# Side-chain choices for a minibinder against a T9SS type A sorting domain-containing protein

The binder covered a largely hydrophobic face of the target, a T9SS type A sorting domain-containing protein from Bacteroidota. The surface was mostly beta strand, with aromatic and aliphatic side chains bordered by more polar loops. The 63-residue minibinder laid two helices across it, joined by a short loop.

Target sequence: MINLTISQPRELKVNAGADIITGSGTVSLGNNLQVSGGTPDFSYLWLLNDNTIASDKITEVTHSGKYIIKVIDSRNCSASDTVSVVFTSVREITSKLSCRVFPVPAHNTLFLEVPENELIQSLIILSIDGKKLVSLVPPQTGYLKTFETDISFLPKGFYFLLVLMSGQGCMVSFIKN

Starting binder: MSEEERELIEEYRRTFESMMKTVEEILKERGNEEMIEIAKIMLRAELMEMLEFMREREREREQ

The predicted pose of the binder on its target:
């Protein structure tokens, strides 16, 4: 009599690793990818916002977001996991948002430059200790590139300006003299 | 770690937490909760540089 040991194939499991926060302009995804179980060979599919962005195990990305890795084995079983990528580079963040304030330091007037084709919805001045000090009335006309605001009421010090726009936002610092 | 460095780190932590509480409230009220993590990243970058600048300016005044 033949003894049959029935073993289940190991469940395909994927771990994309820890979320990534980086000061670099690019990050490689997949270096820490852990795949267990399943039946080799494996195929890989990276997705961002429901769009396939790569089919290699390791890929480089330049946008912040939640990336999904889908791993498919030779028997067409699949598993997926997510990894969040956030770029902390000041230059890269400000390049994407293109918000600027000037002059720095400012005396009584602060100018804000925003990206073309963005409507400012909210302008909020925050103190360095995190208090909301004032909500400024944003311009109501179209695509004004430069917005002037009176800051003469502010004591000398360090401040942040939170700018909310129709599809994005920025946070910039300024110095009141 | 020097005492000055420790003080800067502690000030950074307190300021970051206070600022993010306000920013999160604003973003939630505006329906922009998805921006909270990005706002944290932007604040981390801006705040450390600002605090270092404030400390350098203070040292110049004391001389």
């Amino acid at each position: 009599m033949i003894n049959l040991t029935i073993s289940q194939p190991r469940e395909l499991k994927v771990n994309a690793g820890a979320d990534i926060i980086t000061g670099s302009g690019t990050v490689s995804l997949g270096n820490n990818l852990q795949v267990s179980g399943g039946t080799p060979d494996f195929s890989y599919l990276w997705l961002l916002n429901d769009n396939t962005i790569a089919s290699d195990k390791i890929t480089e990305v330049t946008h912040s977001g939640k990336y999904i890795i889908k791993v498919i084995d030779s028997r067409n079983c699949s598993a997926s996991d997510t990894v969040s990528v956030v770029f902390t580079s000041v230059r890269e963040i400000t390049s994407k948002l293109s918000c600027r304030v000037f002059p720095v330091p400012a005396h009584n007037t602060l100018f804000l430059e925003v990206p073309e084709n963005e409507l400012i919805q909210s302008l909020i001045i925050l103190s360095i200790d995190g208090k909301k000090l004032v909500s400024l009335v944003p311009p109501q006309t179209g695509y004004l590139k430069t917005f002037e605001t009176d800051i003469s009421f502010l004591p000398k010090g360090f401040y942040f300006l939170l700018v909310l726009m129709s599809g994005q936002g920025c946070m910039v610092s300024f110095i009141k003299n | 770690m020097s005492e000055e460095e420790r003080e800067l780190i502690e000030e950074y932590r307190r300021t970051f937490e206070s600022m993010m509480k306000t920013v999160e409230e604003i973003l939630k009220e505006r329906g922009n909760e998805e921006m909270i993590e990005i706002a944290k990243i932007m604040l981390r970058a801006e705040l450390m540089e600002m605090l270092e600048f404030m400390r350098e300016r203070e040292r110049e005044r004391e001389q």

All structures and binding effects described here were computed, not measured. Each variant was made from the running best and compared with it, and replacement positions always refer to the binder.

## The helices and their connecting loop

For binding to the target, I to Y at position 41 was predicted to be roughly neutral. In helix 2, I41 had packed against the target's V86 and I93. The tyrosine kept I93, traded V86 for V90 and hydrogen-bonded to the backbone of V90 and T94. The new bonds brought no clear benefit, and I41 stayed.

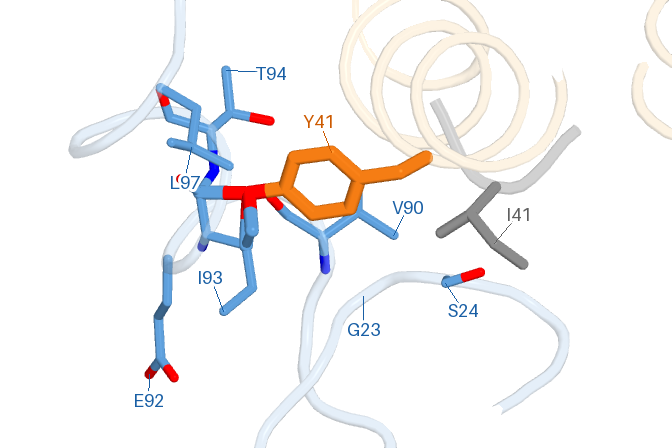
I to Y at position 41 near target V90, I93 and T94, with the old side chain gray, the new one orange and target residues blue. Throughout, dashed lines are the polar contacts of just the one model drawn; the text goes by what most predictions agree on, which may be fewer bonds.

With L to Y at position 27, predicted affinity worsened. L27, in helix 1, had rested against the target's L164, and the variant could not be placed reliably. A bulky ring may have fitted this aliphatic contact poorly, though that was only a guess.

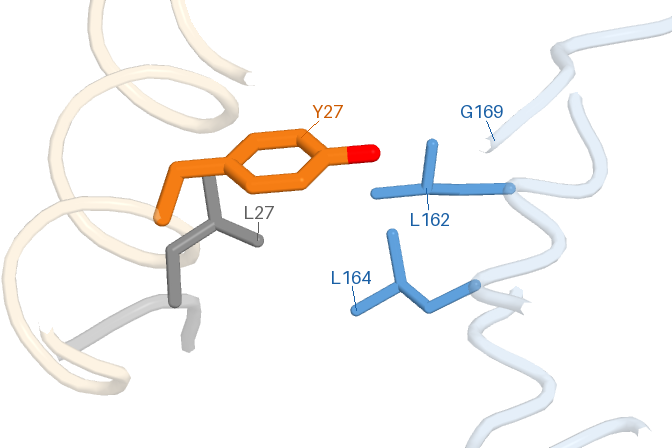
L to Y at position 27, with target L162, L164 and G169.

Relative to the running best, I to V at position 26 seemed to disfavor the modelled complex. I26 had reached from helix 1 to the target's I124 and L162. Again the binding position was uncertain, but valine, one carbon smaller, may have left that hydrophobic patch underfilled.

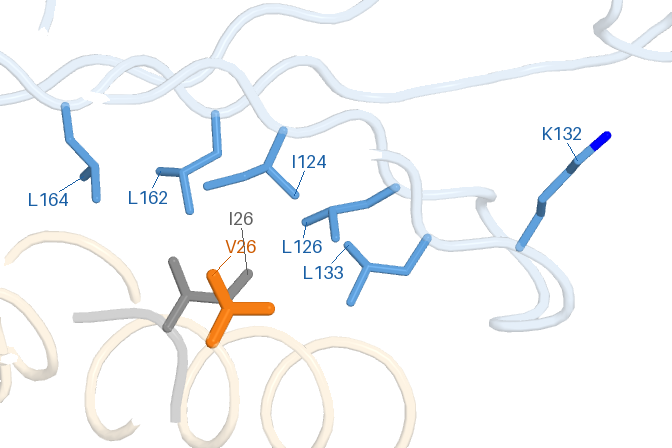
I to V at position 26, with target I124, L126 and L162.

On the prediction, M to Y at position 50 made binding about the same. The methionine in helix 2 had contacted the target's F158, and the ring added I128. Meanwhile, binder T22 lost its contact with K132, and binder M54 lost F158, perhaps offsetting any gain. M50 was retained.

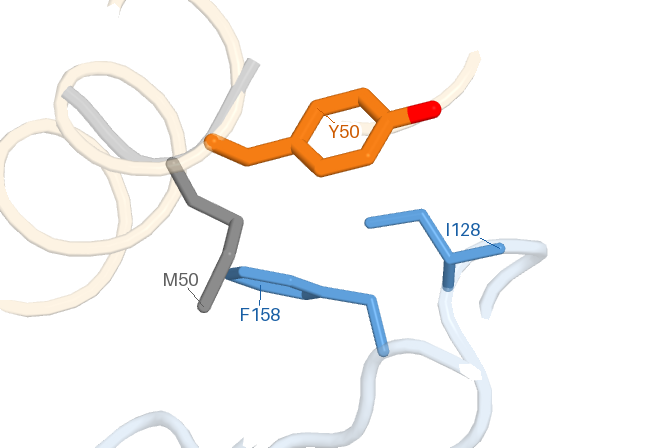
M to Y at position 50 beside target I128 and F158, with the old binder laid onto the new pose.

The replacement of N to R at position 32 was computed to be strongly beneficial. From the connecting loop, asparagine had only grazed the target's L164. Arginine hydrogen-bonded to the target's Q121 and the backbone of M165, and the binder shifted. Its length and hydrogen-bond donors probably let it reach polar groups that asparagine could not. This variant became the running best.

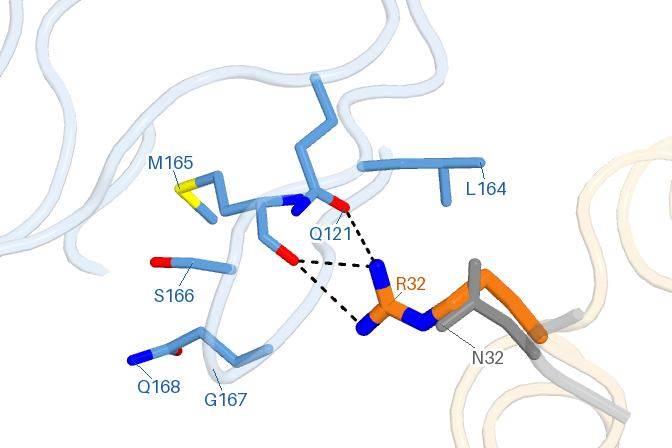
N to R at position 32, with target Q121, L164 and M165.

## The central strands and their borders

The next variant combined M to N at position 19 with L to I at position 51, and predicted affinity fell. M19 had spread over the target's L126, I128, G130, F160 and M171. Asparagine bonded to the I128 backbone and kept G130 and F160, but gave up the other packing. Position 51 lost a faint contact with I128. Reduced hydrophobic coverage at 19 was a plausible cause, although neither replacement was tested alone.

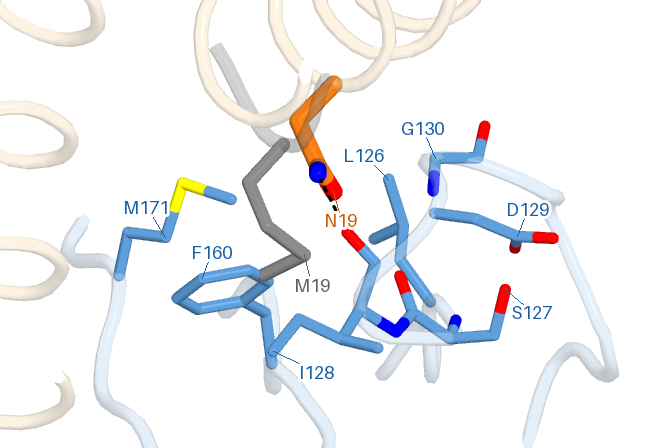
M to N at position 19, with target L126, I128, F160 and M171.

Compared with the running best, I to D at position 38 appeared to favor the predicted complex. Neither side chain made lasting contact with the target from this spot in helix 2, so the effect looked indirect. The binder moved, bringing its T15, S18 and M19 into new contacts with the target's D129 and taking its R30 away from the like-charged K132. Binder I26 lost K132, and L47 lost F160. D38 was carried forward alongside R32.

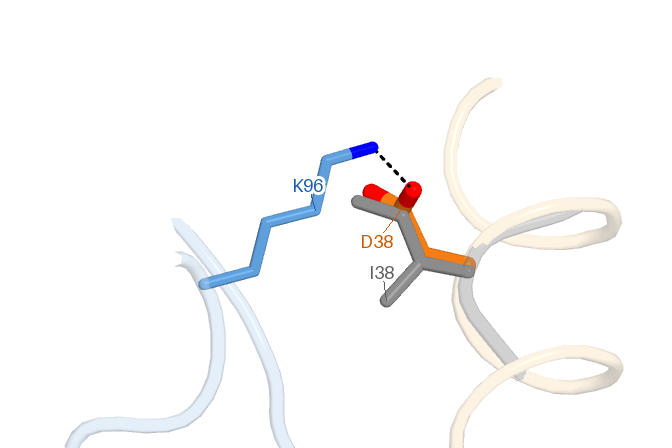
I to D at position 38 near target K96, with the old binder laid onto the new pose.

By the calculation, L to F at position 43 weakened binding. Both residues packed from helix 2 onto the target's F160 and M171, so the larger ring found no new partner. The recently gained D129 contacts disappeared, and binder R30 returned toward K132. The extra bulk may have disturbed how the helices sat.

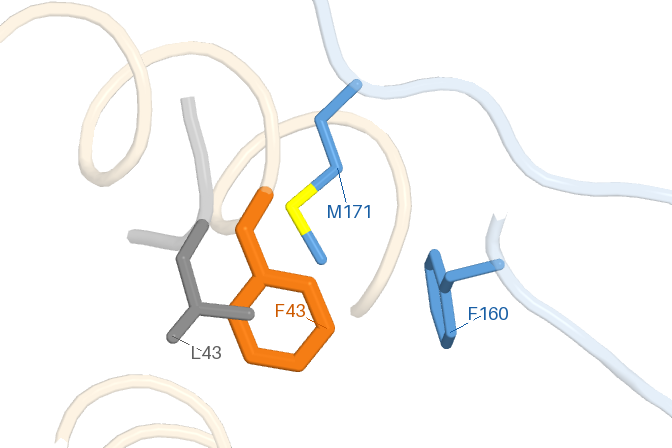
L to F at position 43, with target F160 and M171.

Together, Y to N at position 12 and M to I at position 50 were predicted to be detrimental. Y12, in helix 1, had touched the target's I21, whereas asparagine had no stable partner. Isoleucine kept the contacts that M50 by then made with the target's I128, F158, F160 and S173. The added D129 contacts were lost too. Losing the aromatic ring may have mattered, but the two effects could not be separated.

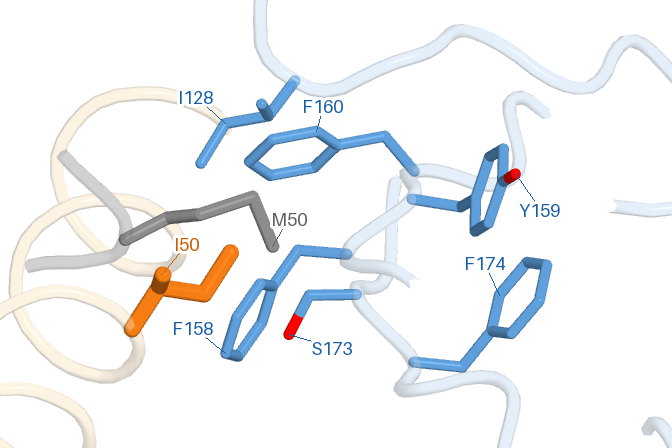
M to I at position 50, with target I128, F158, F160 and S173.

After M to H at position 35, modelled affinity dropped sharply. Near the start of helix 2, methionine had lain against the target's L164 and G169, and histidine held neither. Binder M19 also lost its packing on I128. A flexible, nonpolar chain probably suited this surface better than a shorter, polar ring.

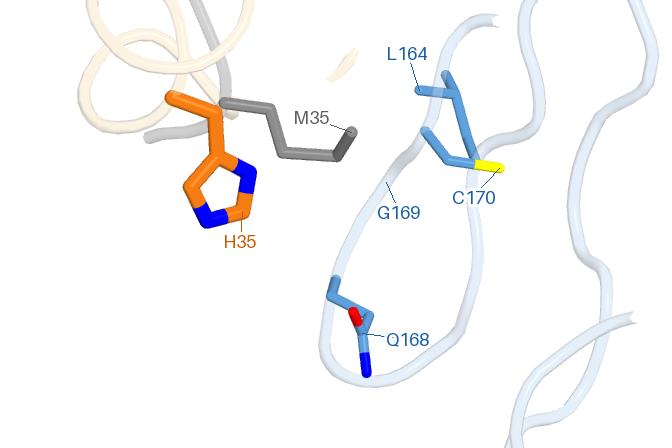
M to H at position 35, with target L164, Q168 and G169.

Against the running best, S to Q at position 18 seemed to work against the computed complex. The helix 1 serine had packed on the target's D129 and hydrogen-bonded to its backbone. Glutamine contacted K131 instead, and the neighboring binder residues T15, M19 and T22 lost contacts with the same target loop. A short side chain apparently let the helix nestle closer.

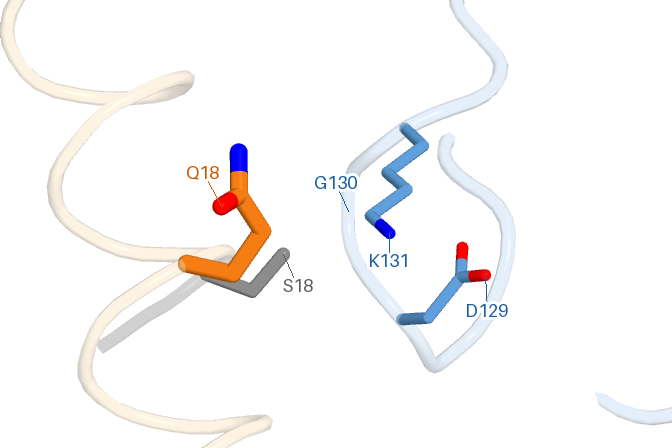
S to Q at position 18 beside target D129, G130 and K131, with the old binder laid onto the new pose.

## Helix 2, the loop and nearby helix 1 contacts

Pairing R to I at position 32 with A to G at position 45 made predicted binding much weaker. Isoleucine could not form arginine's side-chain hydrogen bonds and merely brushed the target's G167. Glycine lost alanine's contact with the target's I93, and it also tends to destabilize helices. The binder shifted, and its L27 and M35 both left L164. Either replacement could have contributed.

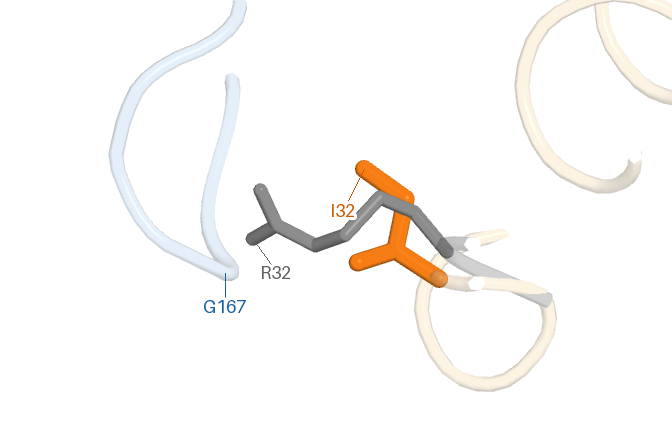
R to I at position 32 near target G167, with the old binder laid onto the new pose.

For computed binding, E to L at position 46 was unfavorable. The helix 2 glutamate had hydrogen-bonded to both the side chain and backbone of the target's S173. Leucine packed on F160, M171 and V172 but could not replace those bonds, and the added D129 contacts went as well. Despite its hydrophobic neighbors, this position seemed to need a polar tip.

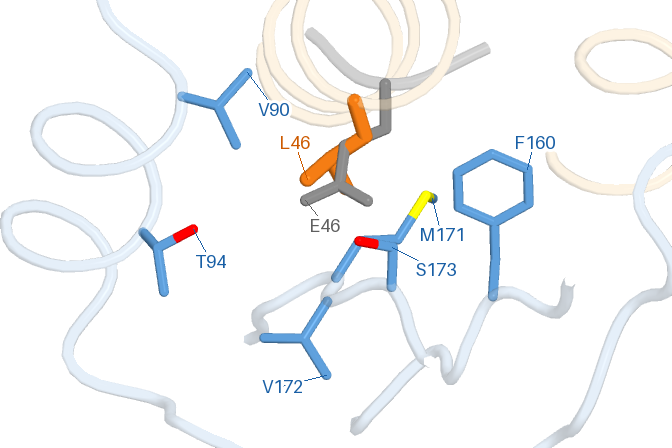
E to L at position 46, with target F160, M171, V172 and S173.

With I to D at position 26 and M to S at position 35, expected affinity worsened greatly. No dependable pose emerged. The original residues had covered the target's I124 and L162, and L164 and G169, respectively. Putting a charge at one hydrophobic contact and a small hydroxyl at the other probably undermined the packing, though each one's share was unknown.

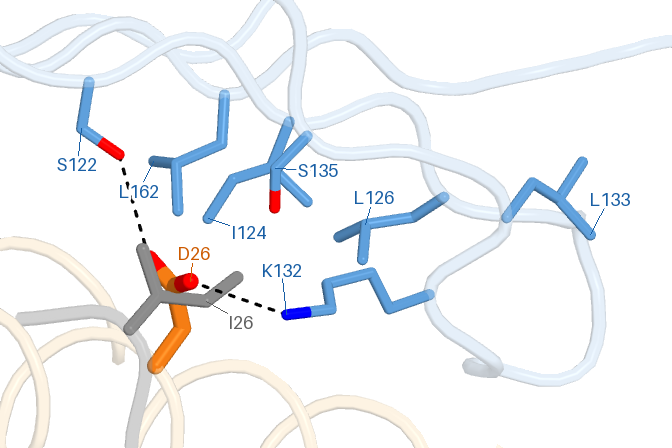
I to D at position 26, with target I124, L126 and L162.

Relative to the running best, M to L at position 54 appeared to disfavor the predicted complex. Late in helix 2, methionine had bridged the target's I128 and F158, while leucine reached only F158. The binder shifted and lost the added D129 contacts. Methionine's longer, unbranched chain may have been what spanned the gap.

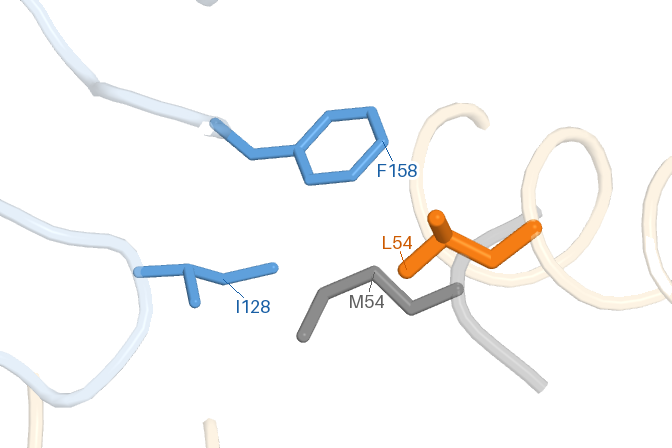
M to L at position 54, with target I128 and F158.

In the model, A to L at position 45 made binding weaker. Alanine had packed on the target's I93, yet the larger leucine made no persistent contact, although binder L47 regained F160. Leucine may not have fitted where the methyl group had sat, but the contacts gave no firm explanation.

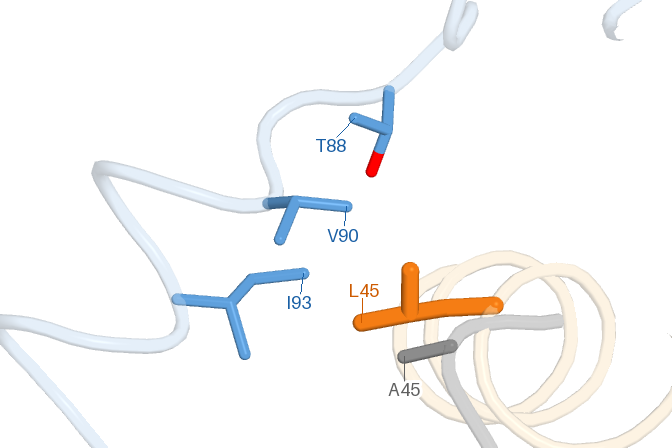
A to L at position 45, with target T88, V90 and I93.

Going back from R to N at position 32 was predicted to be highly detrimental. The hydrogen bonds to the target's Q121 and M165 vanished, leaving only a glancing contact with L164, and the binder moved. This single replacement supported the inference that the loop needed reach as well as polarity.

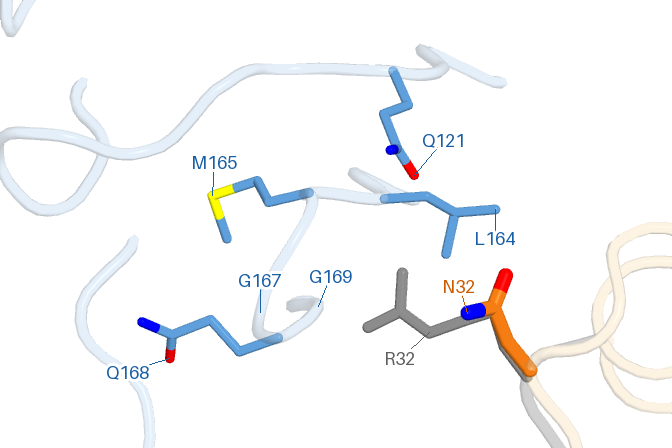
R to N at position 32, with target Q121, L164 and M165.

With A to I at position 39 and E to Q at position 46, predicted affinity improved. Alanine had hardly reached the target's M171, whereas isoleucine packed on L162, C170 and M171. Glutamine kept the S173 hydrogen bonds and added one to the M171 backbone, plausibly because its amide can donate as well as accept. Binder R32 also bonded to the S166 backbone. The added D129 contacts were lost and binder R30 again approached K132, so those changes alone did not decide an outcome. Both replacements were kept, and neither could be credited separately.

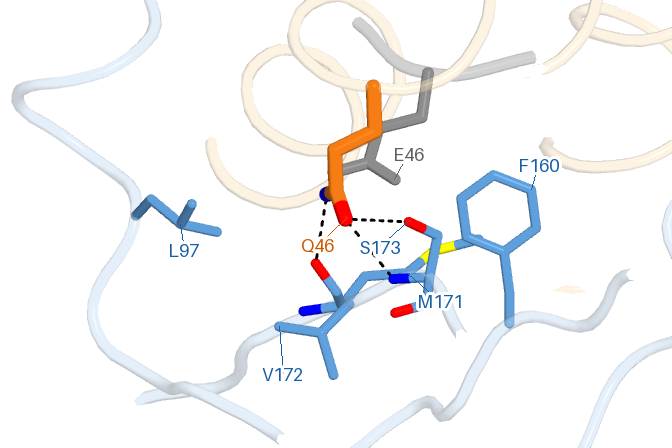
E to Q at position 46, with target F160, M171, V172 and S173.

## The interface as a whole

That variant was the overall best, carrying R32, D38, I39 and Q46. Its interface was modelled with confidence, and its predicted binding was far better than the starting design's.

Final binder: MSEEERELIEEYRRTFESMMKTVEEILKERGREEMIEDIKIMLRAQLMEMLEFMREREREREQ

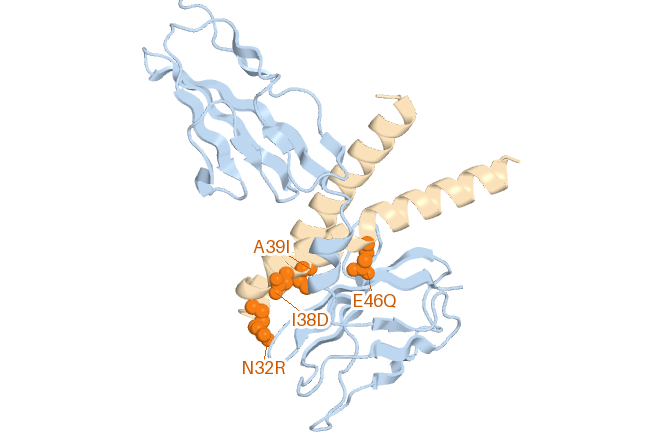
The final complex, with the target pale blue, the binder pale orange and side chains that differ from the start as orange spheres.

The predictions favored aliphatic side chains over the target's hydrophobic strands. The binder's I26, L27 and M35 lined the stretch from I124 and L162 to G169, while its L43 covered F160 and its M54 bridged I128 and F158. M19 and I39 fitted that pattern, though the evidence came from paired replacements.

Polar residues were favored where they met specific partners: a long arginine at 32 for the target's Q121 and nearby backbone, a small serine at 18 for D129, and a hydrogen-bonding side chain at 46 for S173. Aspartate at 38 appeared to help indirectly.

The predictions argued against aromatic rings at 27 and 43, a smaller residue at 26, histidine at 35, leucine at 45, 46 or 54, glutamine at 18, and above all giving up arginine at 32. Tyrosine was tolerated at 41 and 50, without a clear computed gain.